Side-chain substitutions in an antibody against a cyanobacterial helix-turn-helix protein

The target was an HTH cro/C1-type domain-containing protein from Cyanobacteriota: MSIHKQIINQPEIGQFIYEIRLVMGLTQEELAIILGVTLPTVNRWENGHNKPSKLAVQQIEVLVEKLGEKGQKILAKYHLAT

The starting design was an antibody Fv: VH: QVQLVQSGAEVKKPGSSVKVSCKASGGTSRVRVVSWVRQAPGQGLEWMGWILFRRGYANYAQKFQGRVIITADESSNTAYMELNSLKSEDTAVYYCAKADYSYYGDELYLNPDILGIWGQGTMVTVSS VL: DIVLTQTPLSLPVSLGDQASISCRSSQSLVDDDGITPLHWYLQKPGQSPKLLIYKVSNRASGVPDRFSGSGSGTDFTLKISRVEAEDLGVYFCSQGLQNNKITFGAGTKLELK

Here is the predicted structure of the unmutated complex.
Amino acid sequence: MSIHKQIINQPEIGQFIYEIRLVMGLTQEELAIILGVTLPTVNRWENGHNKPSKLAVQQIEVLVEKLGEKGQKILAKYHLAT
Amino acid sequence: QVQLVQSGAEVKKPGSSVKVSCKASGGTSRVRVVSWVRQAPGQGLEWMGWILFRRGYANYAQKFQGRVIITADESSNTAYMELNSLKSEDTAVYYCAKADYSYYGDELYLNPDILGIWGQGTMVTVSS
Amino acid sequence: DIVLTQTPLSLPVSLGDQASISCRSSQSLVDDDGITPLHWYLQKPGQSPKLLIYKVSNRASGVPDRFSGSGSGTDFTLKISRVEAEDLGVYFCSQGLQNNKITFGAGTKLELK
């Protein structure tokens, strides 16, 4: 799956990240730890204040793949399944 | 001050598994992320993976994906590393190390890749 | 994986010498927040590694100011202004750029001539 190759704008990308985080049962701080970014960066993404880089989206794809079927369901909700 | 105490040395046969424990004690804050790093005799350091305690989320080096299982028990402040299908090349000292905080601006952030406190190491010998 | 190349692999010194150790990365280590997760450790004979420098140039608690780190992008240096006997051992650089996955350099052994 190559989410980073699709055009995803705010607020949709922030909402997608939020749902992935909730399914994983993570706080924003924990997601930041996993992705290698700061807590304020995750907060700004989820609240629609800025957009993650292509590198950051690639790291989020790793998390989506680990979720298996749950991740595919969320991808379909945001029309990101290929 | 936090200290990491690891389980004792082990001698294993090829094809078996080993599980090393790493218990955090002391200090006022809970340990949140632990890495496992090994060192074969006379060799350098090789990162195996880290675990985020609360959710049990583990991140592994590609070399060990499929052979290593890192787990944690948040209530006992203990991390575990299990290495399966042991070979003689797995003979090494196995260290656990606690992630440290650092500043970004005025706030402290946890950095899984800054290994601030290390355990004493556990020698695992794999021989027939 | 990101490869860290350390030079030299062995650095013979006399006490009081200045020492310089290089760590070069196969790609830039600057993340989305402008942070460079390049760190240095010392492993003294028979001991566990100990953190010396984090994020290129920040000394860990208790590390003497004769240790300094510098560099950017792909090229990094650890310097010791006046080597003392307690500084002998193996120095490792590490990085954790992508999802905080760690790789280490092969190490540089600082030893007496």
């Amino acid at each position: 799956m190559s989410i980073h190759k699709q055009i995803i704008n705010q607020p949709e990308i922030g909402q997608f990240i939020y749902e992935i985080r909730l399914v994983m049962g993570l706080t924003q701080e924990e997601l930041a730890i996993i992705l290698g970014v700061t807590l304020p960066t995750v907060n700004r993404w989820e609240n629609g204040h800025n957009k993650p880089s292509k590198l950051a989206v690639q790291q989020i794809e790793v998390l989506v793949e680990k979720l298996g079927e749950k991740g595919q369901k969320i991808l379909a909700k945001y029309h990101l399944a290929t | 001050q936090v200290q990491l105490v690891q389980s004792g040395a082990e001698v294993k046969k090829p094809g078996s598994s080993v599980k090393v424990s790493c218990k955090a004690s002391g200090g006022t804050s809970r340990v949140r992320v632990v890495s496992w790093v090994r060192q074969a005799p006379g060799q350098g350091l090789e990162w195996m993976g880290w675990i985020l305690f609360r959710r049990g989320y583990a991140n592994y080096a590609q070399k060990f994906q499929g052979r290593v299982i890192i787990t944690a028990d948040e209530s006992s402040n203990t991390a575990y590393m299990e290495l399966n299908s042991l070979k003689s090349e797995d003979t090494a000292v196995y260290y656990c190390a606690k992630a440290d905080y650092s500043y970004y601006g005025d706030e402290l952030y946890l950095n899984p890749d800054i290994l601030g406190i290390w355990g004493q190491g556990t020698m695992v010998t794999v021989s027939s | 994986d990101i490869v860290l190349t350390q030079t030299p692999l062995s650095l013979p010194v006399s006490l009081g010498d200045q020492a310089s150790i290089s760590c070069r990365s196969s790609q830039s280590l600057v993340d989305d927040d402008g942070i460079t997760p390049l760190h240095w450790y010392l492993q003294k004979p028979g001991q566990s590694p100990k953190l010396l420098i984090y994020k290129v140039s920040n000394r860990a608690s208790g590390v003497p100011d004769r240790f300094s780190g510098s560099g950017s992008g792909t090229d990094f240096t650890l310097k010791i202004s006046r080597v003392e006997a307690e500084d002998l051992g193996v120095y490792f650089c590490s990085q954790g750029l992508q999802n905080n996955k760690i790789t280490f350099g092969a190490g540089t052994k600082l030893e007496l001539k």

The site centered on the target's helical residues Glu29, Glu30, Ile33 and Ile34, with Met24 to Leu26 on one side and Thr38 to Thr41 on the other. The heavy chain covered much of it, while the light chain reached Thr38, Thr41, Ser53 and Gln59. Residues are numbered sequentially along each chain, not by an antibody scheme. All structures and binding effects described here were computed, not measured. Each mutant was made from, and compared with, the best design so far.

The first mutant was light-chain D31E in CDR-L1, where Asp31 only grazed the target's Gly36. What the substitution did was leave predicted binding about as it was. Glu31 brushed the target's Gly36 and Val37, so the longer acid apparently found no useful partner.

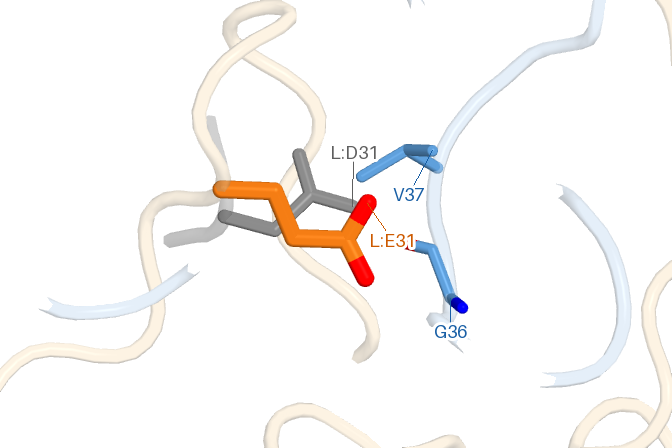
Light-chain D31E beside the target's Gly36 and Val37, with the old side chain gray, the new one orange and target residues blue. These views use one predicted model apiece and draw its polar contacts as dashes; the description keeps to bonds found in a majority of the models.

Heavy-chain P112K replaced a CDR-H3 proline that rested on the target's Ile33. The result: no real change in predicted binding. Lys112 only skimmed the target from Ile33 to Gly36, and light-chain Asn100 lost a hydrogen bond to the target's backbone. New packing elsewhere, including light-chain Leu97 on the target's Leu55, may have compensated. Proline stayed.

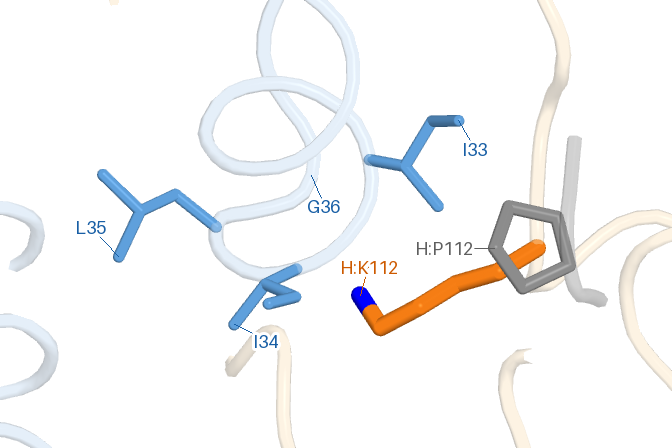
Heavy-chain P112K with the target's Ile33, Ile34, Leu35 and Gly36.

Light-chain N99G removed a CDR-L3 side chain that lay against the target's Gln59. Predicted affinity went up, and this became the best design so far. Gly99 made only glancing contacts, but heavy-chain Leu52 and Arg55 now packed against the target's Ile33 and Glu30, respectively, and light-chain Leu97 against its Leu55. Perhaps the polar amide had been poorly suited to a spot near the target's Ile34 and Leu35.

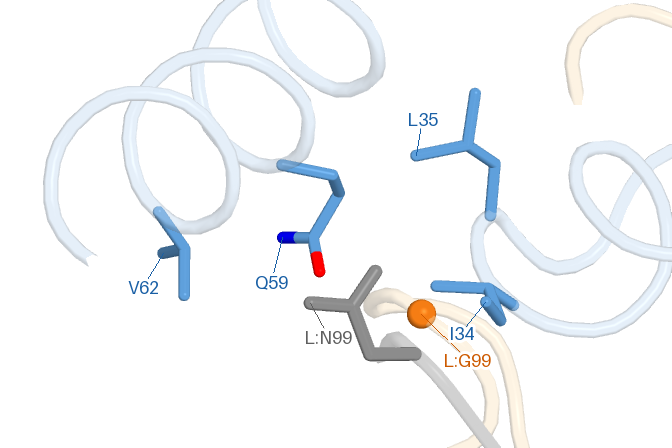
Light-chain N99G with the target's Ile34, Leu35, Gln59 and Val62.

Heavy-chain R32L changed a CDR-H1 arginine that formed a salt bridge with the target's Glu29. The prediction classed it as affinity-reducing. Leu32 had no lasting contact with the target, and light-chain Asp32 lost a hydrogen bond to the backbone of the target's Ser53. A short, neutral side chain cannot pair with a carboxylate, which was the likely cost.

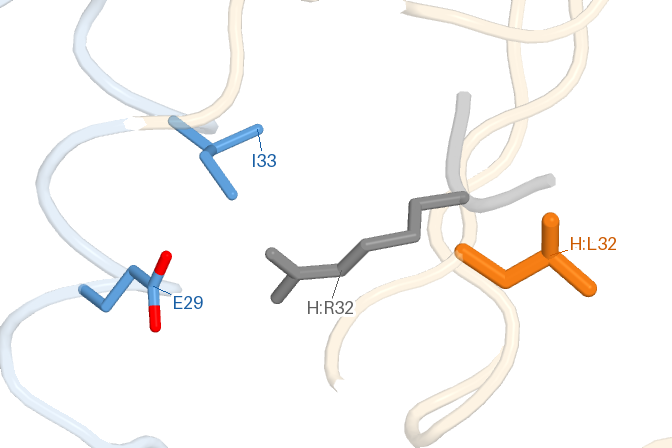
Heavy-chain R32L with the target's Glu29 and Ile33.

Heavy-chain Y57P altered a CDR-H2 tyrosine that lay against the target's Met24, Ile34, Leu63 and Lys66 and hydrogen-bonded to that lysine. What it did was reduce predicted binding sharply. The mutant could not be placed reliably on the target, so its contacts were unknown. Proline probably failed to cover this hydrophobic patch, and it may also have distorted the loop backbone.

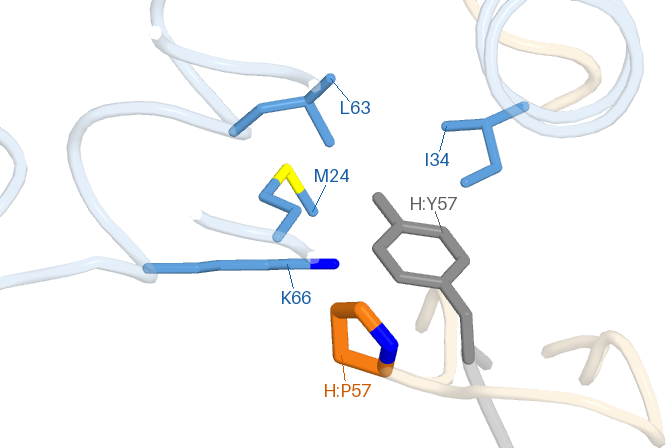
Heavy-chain Y57P with the target's Met24, Ile34, Leu63 and Lys66.

Light-chain D33Y replaced a CDR-L1 aspartate that hydrogen-bonded to the target's Thr38, through both backbone and side chain, and to Thr41. The outcome: a worse predicted binder. Tyr33 packed against and bonded to Thr41 but let go of Thr38, and heavy-chain Arg55 lost its salt bridge to the target's Glu30. A compact carboxylate can accept several hydrogen bonds at the start of a helix, which a bulky phenol apparently could not match.

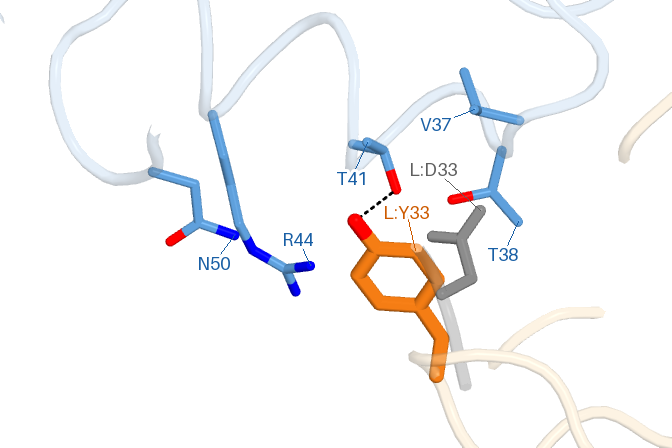
Light-chain D33Y with the target's Val37, Thr38, Thr41, Arg44 and Asn50.

Light-chain D31L returned to the aspartate at the edge of the target's Gly36. Predicted affinity stayed essentially flat. Leu31 touched Gly36 just as lightly, and although neighboring Asp33 lost its bond to the target's Thr41, little cost was evident. With acidic and hydrophobic residues faring alike, this position seemed peripheral, and Asp31 remained.

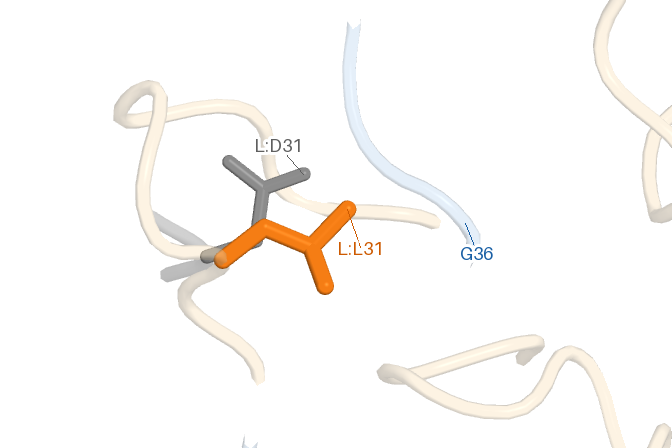
Light-chain D31L with the target's Gly36.

Heavy-chain Y57F took the hydroxyl off the tyrosine that covered the target's Met24, Ile34 and Leu63 and bonded to its Lys66. It was predicted to be affinity-neutral. Phe57 kept the packing and gave up the hydrogen bond. Read alongside the proline mutant, this suggested that the aromatic ring did the work and the hydroxyl added little. Tyrosine was retained.

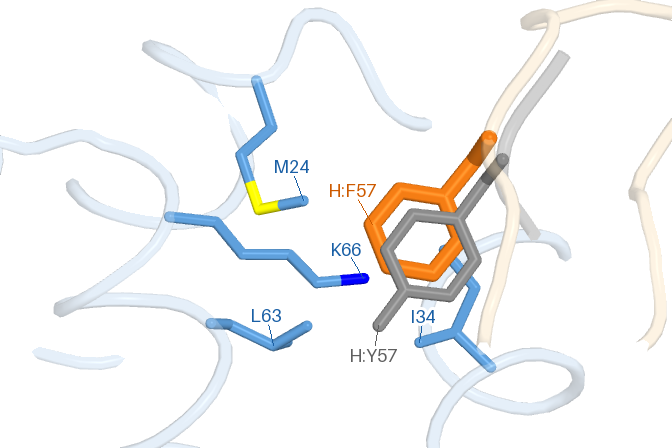
Heavy-chain Y57F with the target's Met24, Ile34, Leu63 and Lys66.

Heavy-chain R55Y changed a CDR-H2 arginine that bonded to the backbone of the target's Gly25, lay against Leu26 and Glu30, and formed a salt bridge with Glu30. What this substitution did was weaken predicted binding. Tyr55 packed on the target's Met24 and Leu26 without a hydrogen bond, and the antibody shifted. Heavy-chain Trp50 and Leu52 lost packing on the target's Ile34 and Ile33, respectively, so the large ring may have pulled its neighbors out of place.

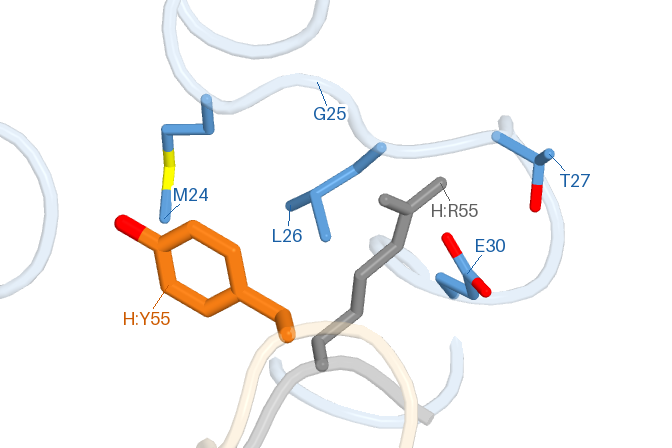
Heavy-chain R55Y with the target's Met24, Gly25, Leu26, Thr27 and Glu30.

Light-chain I35T replaced a CDR-L1 isoleucine that had only faint contact with the target's Thr38. The verdict: weaker predicted binding. Thr35 made no consistent contact, and light-chain Asp33 lost its bonds to the target's Thr38 backbone and Thr41. Light-chain Leu97 also left the target's Leu55. The effect was probably indirect, with the smaller, more polar residue giving the loop less support.

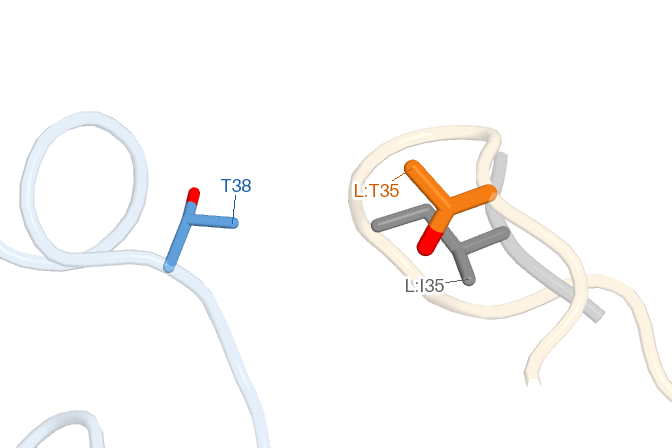
Light-chain I35T with the target's Thr38.

Heavy-chain R55H revisited the arginine that engaged the target's Gly25 backbone, Leu26 and Glu30. Predicted affinity rose, and this mutant, which also carried N99G, became the best design so far. His55 kept the Leu26 packing and hydrogen-bonded to the backbone of the target's Met24, while heavy-chain Arg54 bonded to the Gly25 backbone. The salt bridge from position 55 was evidently dispensable. Arg54 had gained the same bond in the tyrosine mutant, so the likelier difference was that the smaller imidazole made a backbone bond of its own without displacing the antibody.

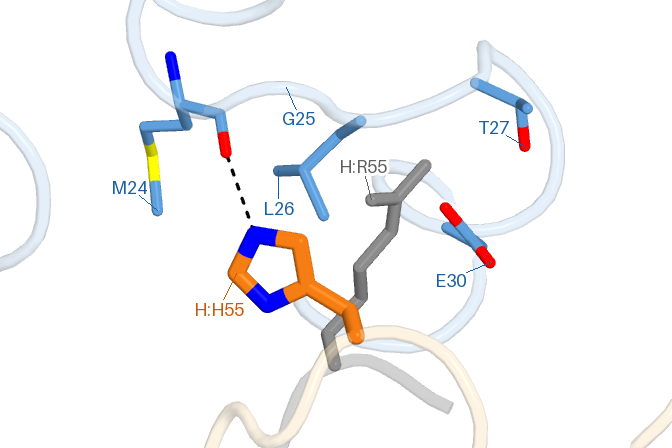
Heavy-chain R55H with the target's Met24, Gly25, Leu26, Thr27 and Glu30.

Light-chain G99V put a side chain back where glycine sat lightly against the target's Leu35 and Gln59. The prediction marked it as affinity-neutral, and glycine stayed. Val99 packed against the target's Gly36. Since valine did about as well, the earlier gain probably owed more to removing asparagine than to glycine's flexibility or tiny size.

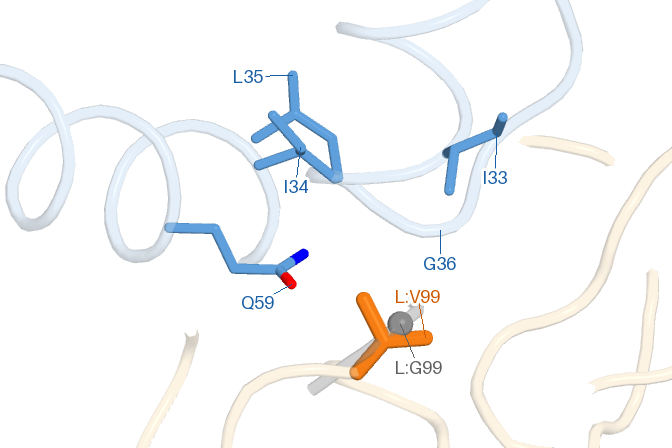
Light-chain G99V with the target's Ile33, Ile34, Leu35, Gly36 and Gln59.

Heavy-chain W50L replaced a CDR-H2 tryptophan that rested against the target's Ile34. What it did was cut predicted binding severely. Leu50 no longer held any steady contact, the antibody moved, and heavy-chain His55 and Tyr57 lost their interactions with the target's Met24. New contacts, including a salt bridge from light-chain Asp33 to the target's Arg44, did not make up for this. Hydrophobicity alone seemed insufficient without the breadth of the indole ring.

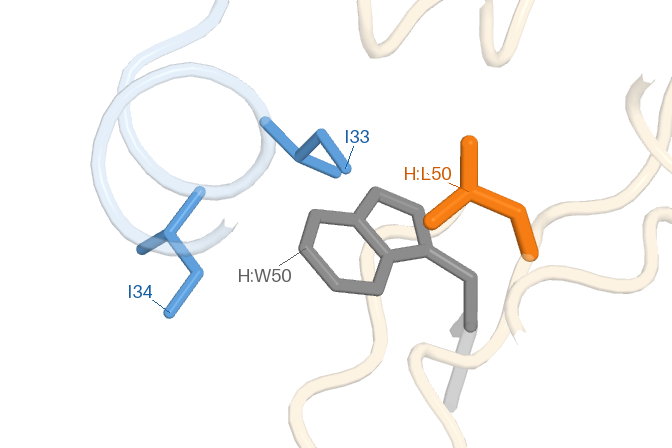
Heavy-chain W50L with the target's Ile33 and Ile34.

Heavy-chain L52S changed a CDR-H2 leucine that fitted against the target's Glu30 and Ile34. The result: a far worse predicted binder. No trustworthy arrangement of the complex emerged, so there were no new contacts to inspect. A small, polar serine would presumably have left a gap beside the target's Ile34.

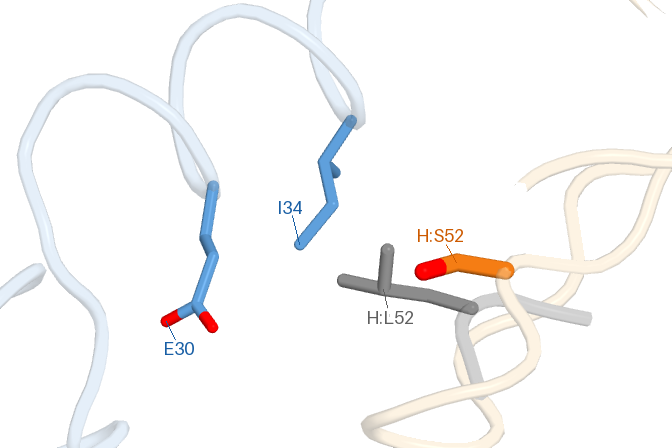
Heavy-chain L52S with the target's Glu30 and Ile34.

Light-chain I35F enlarged the isoleucine at the fringe of the target's Thr38. Predicted affinity held roughly level, so isoleucine stayed. Phe35 had no persistent target contact, and light-chain Asp32 lost packing on the target's Ser53, but Asp33 kept its hydrogen bonds. Together with the threonine mutant, this suggested that hydrophobic bulk here supported the loop.

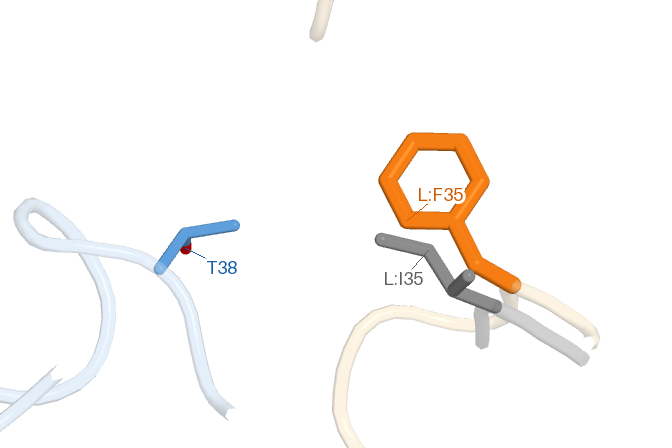
Light-chain I35F with the target's Thr38.

The best design overall carried light-chain N99G and heavy-chain R55H. It was predicted to bind far better than the starting design, although confidence in its modelled interface was only moderate.

Its sequence was: VH: QVQLVQSGAEVKKPGSSVKVSCKASGGTSRVRVVSWVRQAPGQGLEWMGWILFRHGYANYAQKFQGRVIITADESSNTAYMELNSLKSEDTAVYYCAKADYSYYGDELYLNPDILGIWGQGTMVTVSS VL: DIVLTQTPLSLPVSLGDQASISCRSSQSLVDDDGITPLHWYLQKPGQSPKLLIYKVSNRASGVPDRFSGSGSGTDFTLKISRVEAEDLGVYFCSQGLQGNKITFGAGTKLELK

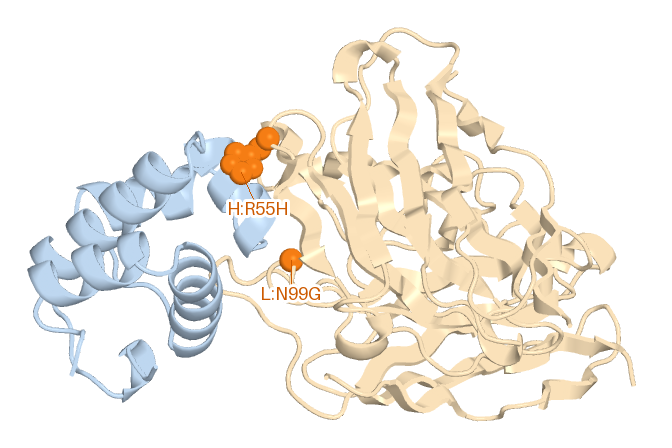
The whole final complex, with the target pale blue, the antibody pale orange and the positions that differ from the start as orange spheres.

The predictions favored, above all, hydrophobic cover around the target's Ile34: a broad tryptophan at heavy-chain 50, leucine at 52, and tyrosine or phenylalanine at 57, reaching Met24 and Leu63. Around this core they favored heavy-chain Arg32 opposite the target's Glu29, a compact histidine at heavy-chain 55 bonding to its Met24 backbone, and light-chain Asp33 accepting hydrogen bonds from its Thr38 and Thr41. Light-chain 35 did best with a sizeable hydrophobic residue and light-chain 99 with glycine or valine, while light-chain 31 and heavy-chain 112 tolerated the changes tried. Heavy-chain Arg54, Tyr104, Tyr109 and Leu110 also met the target but were never varied.

The predictions argued most strongly against shrinking heavy-chain Trp50 or Leu52, or putting proline at 57. They also disfavored removing the arginine at heavy-chain 32, tyrosine at heavy-chain 55 or light-chain 33, and small polar residues such as threonine at light-chain 35 or asparagine at light-chain 99.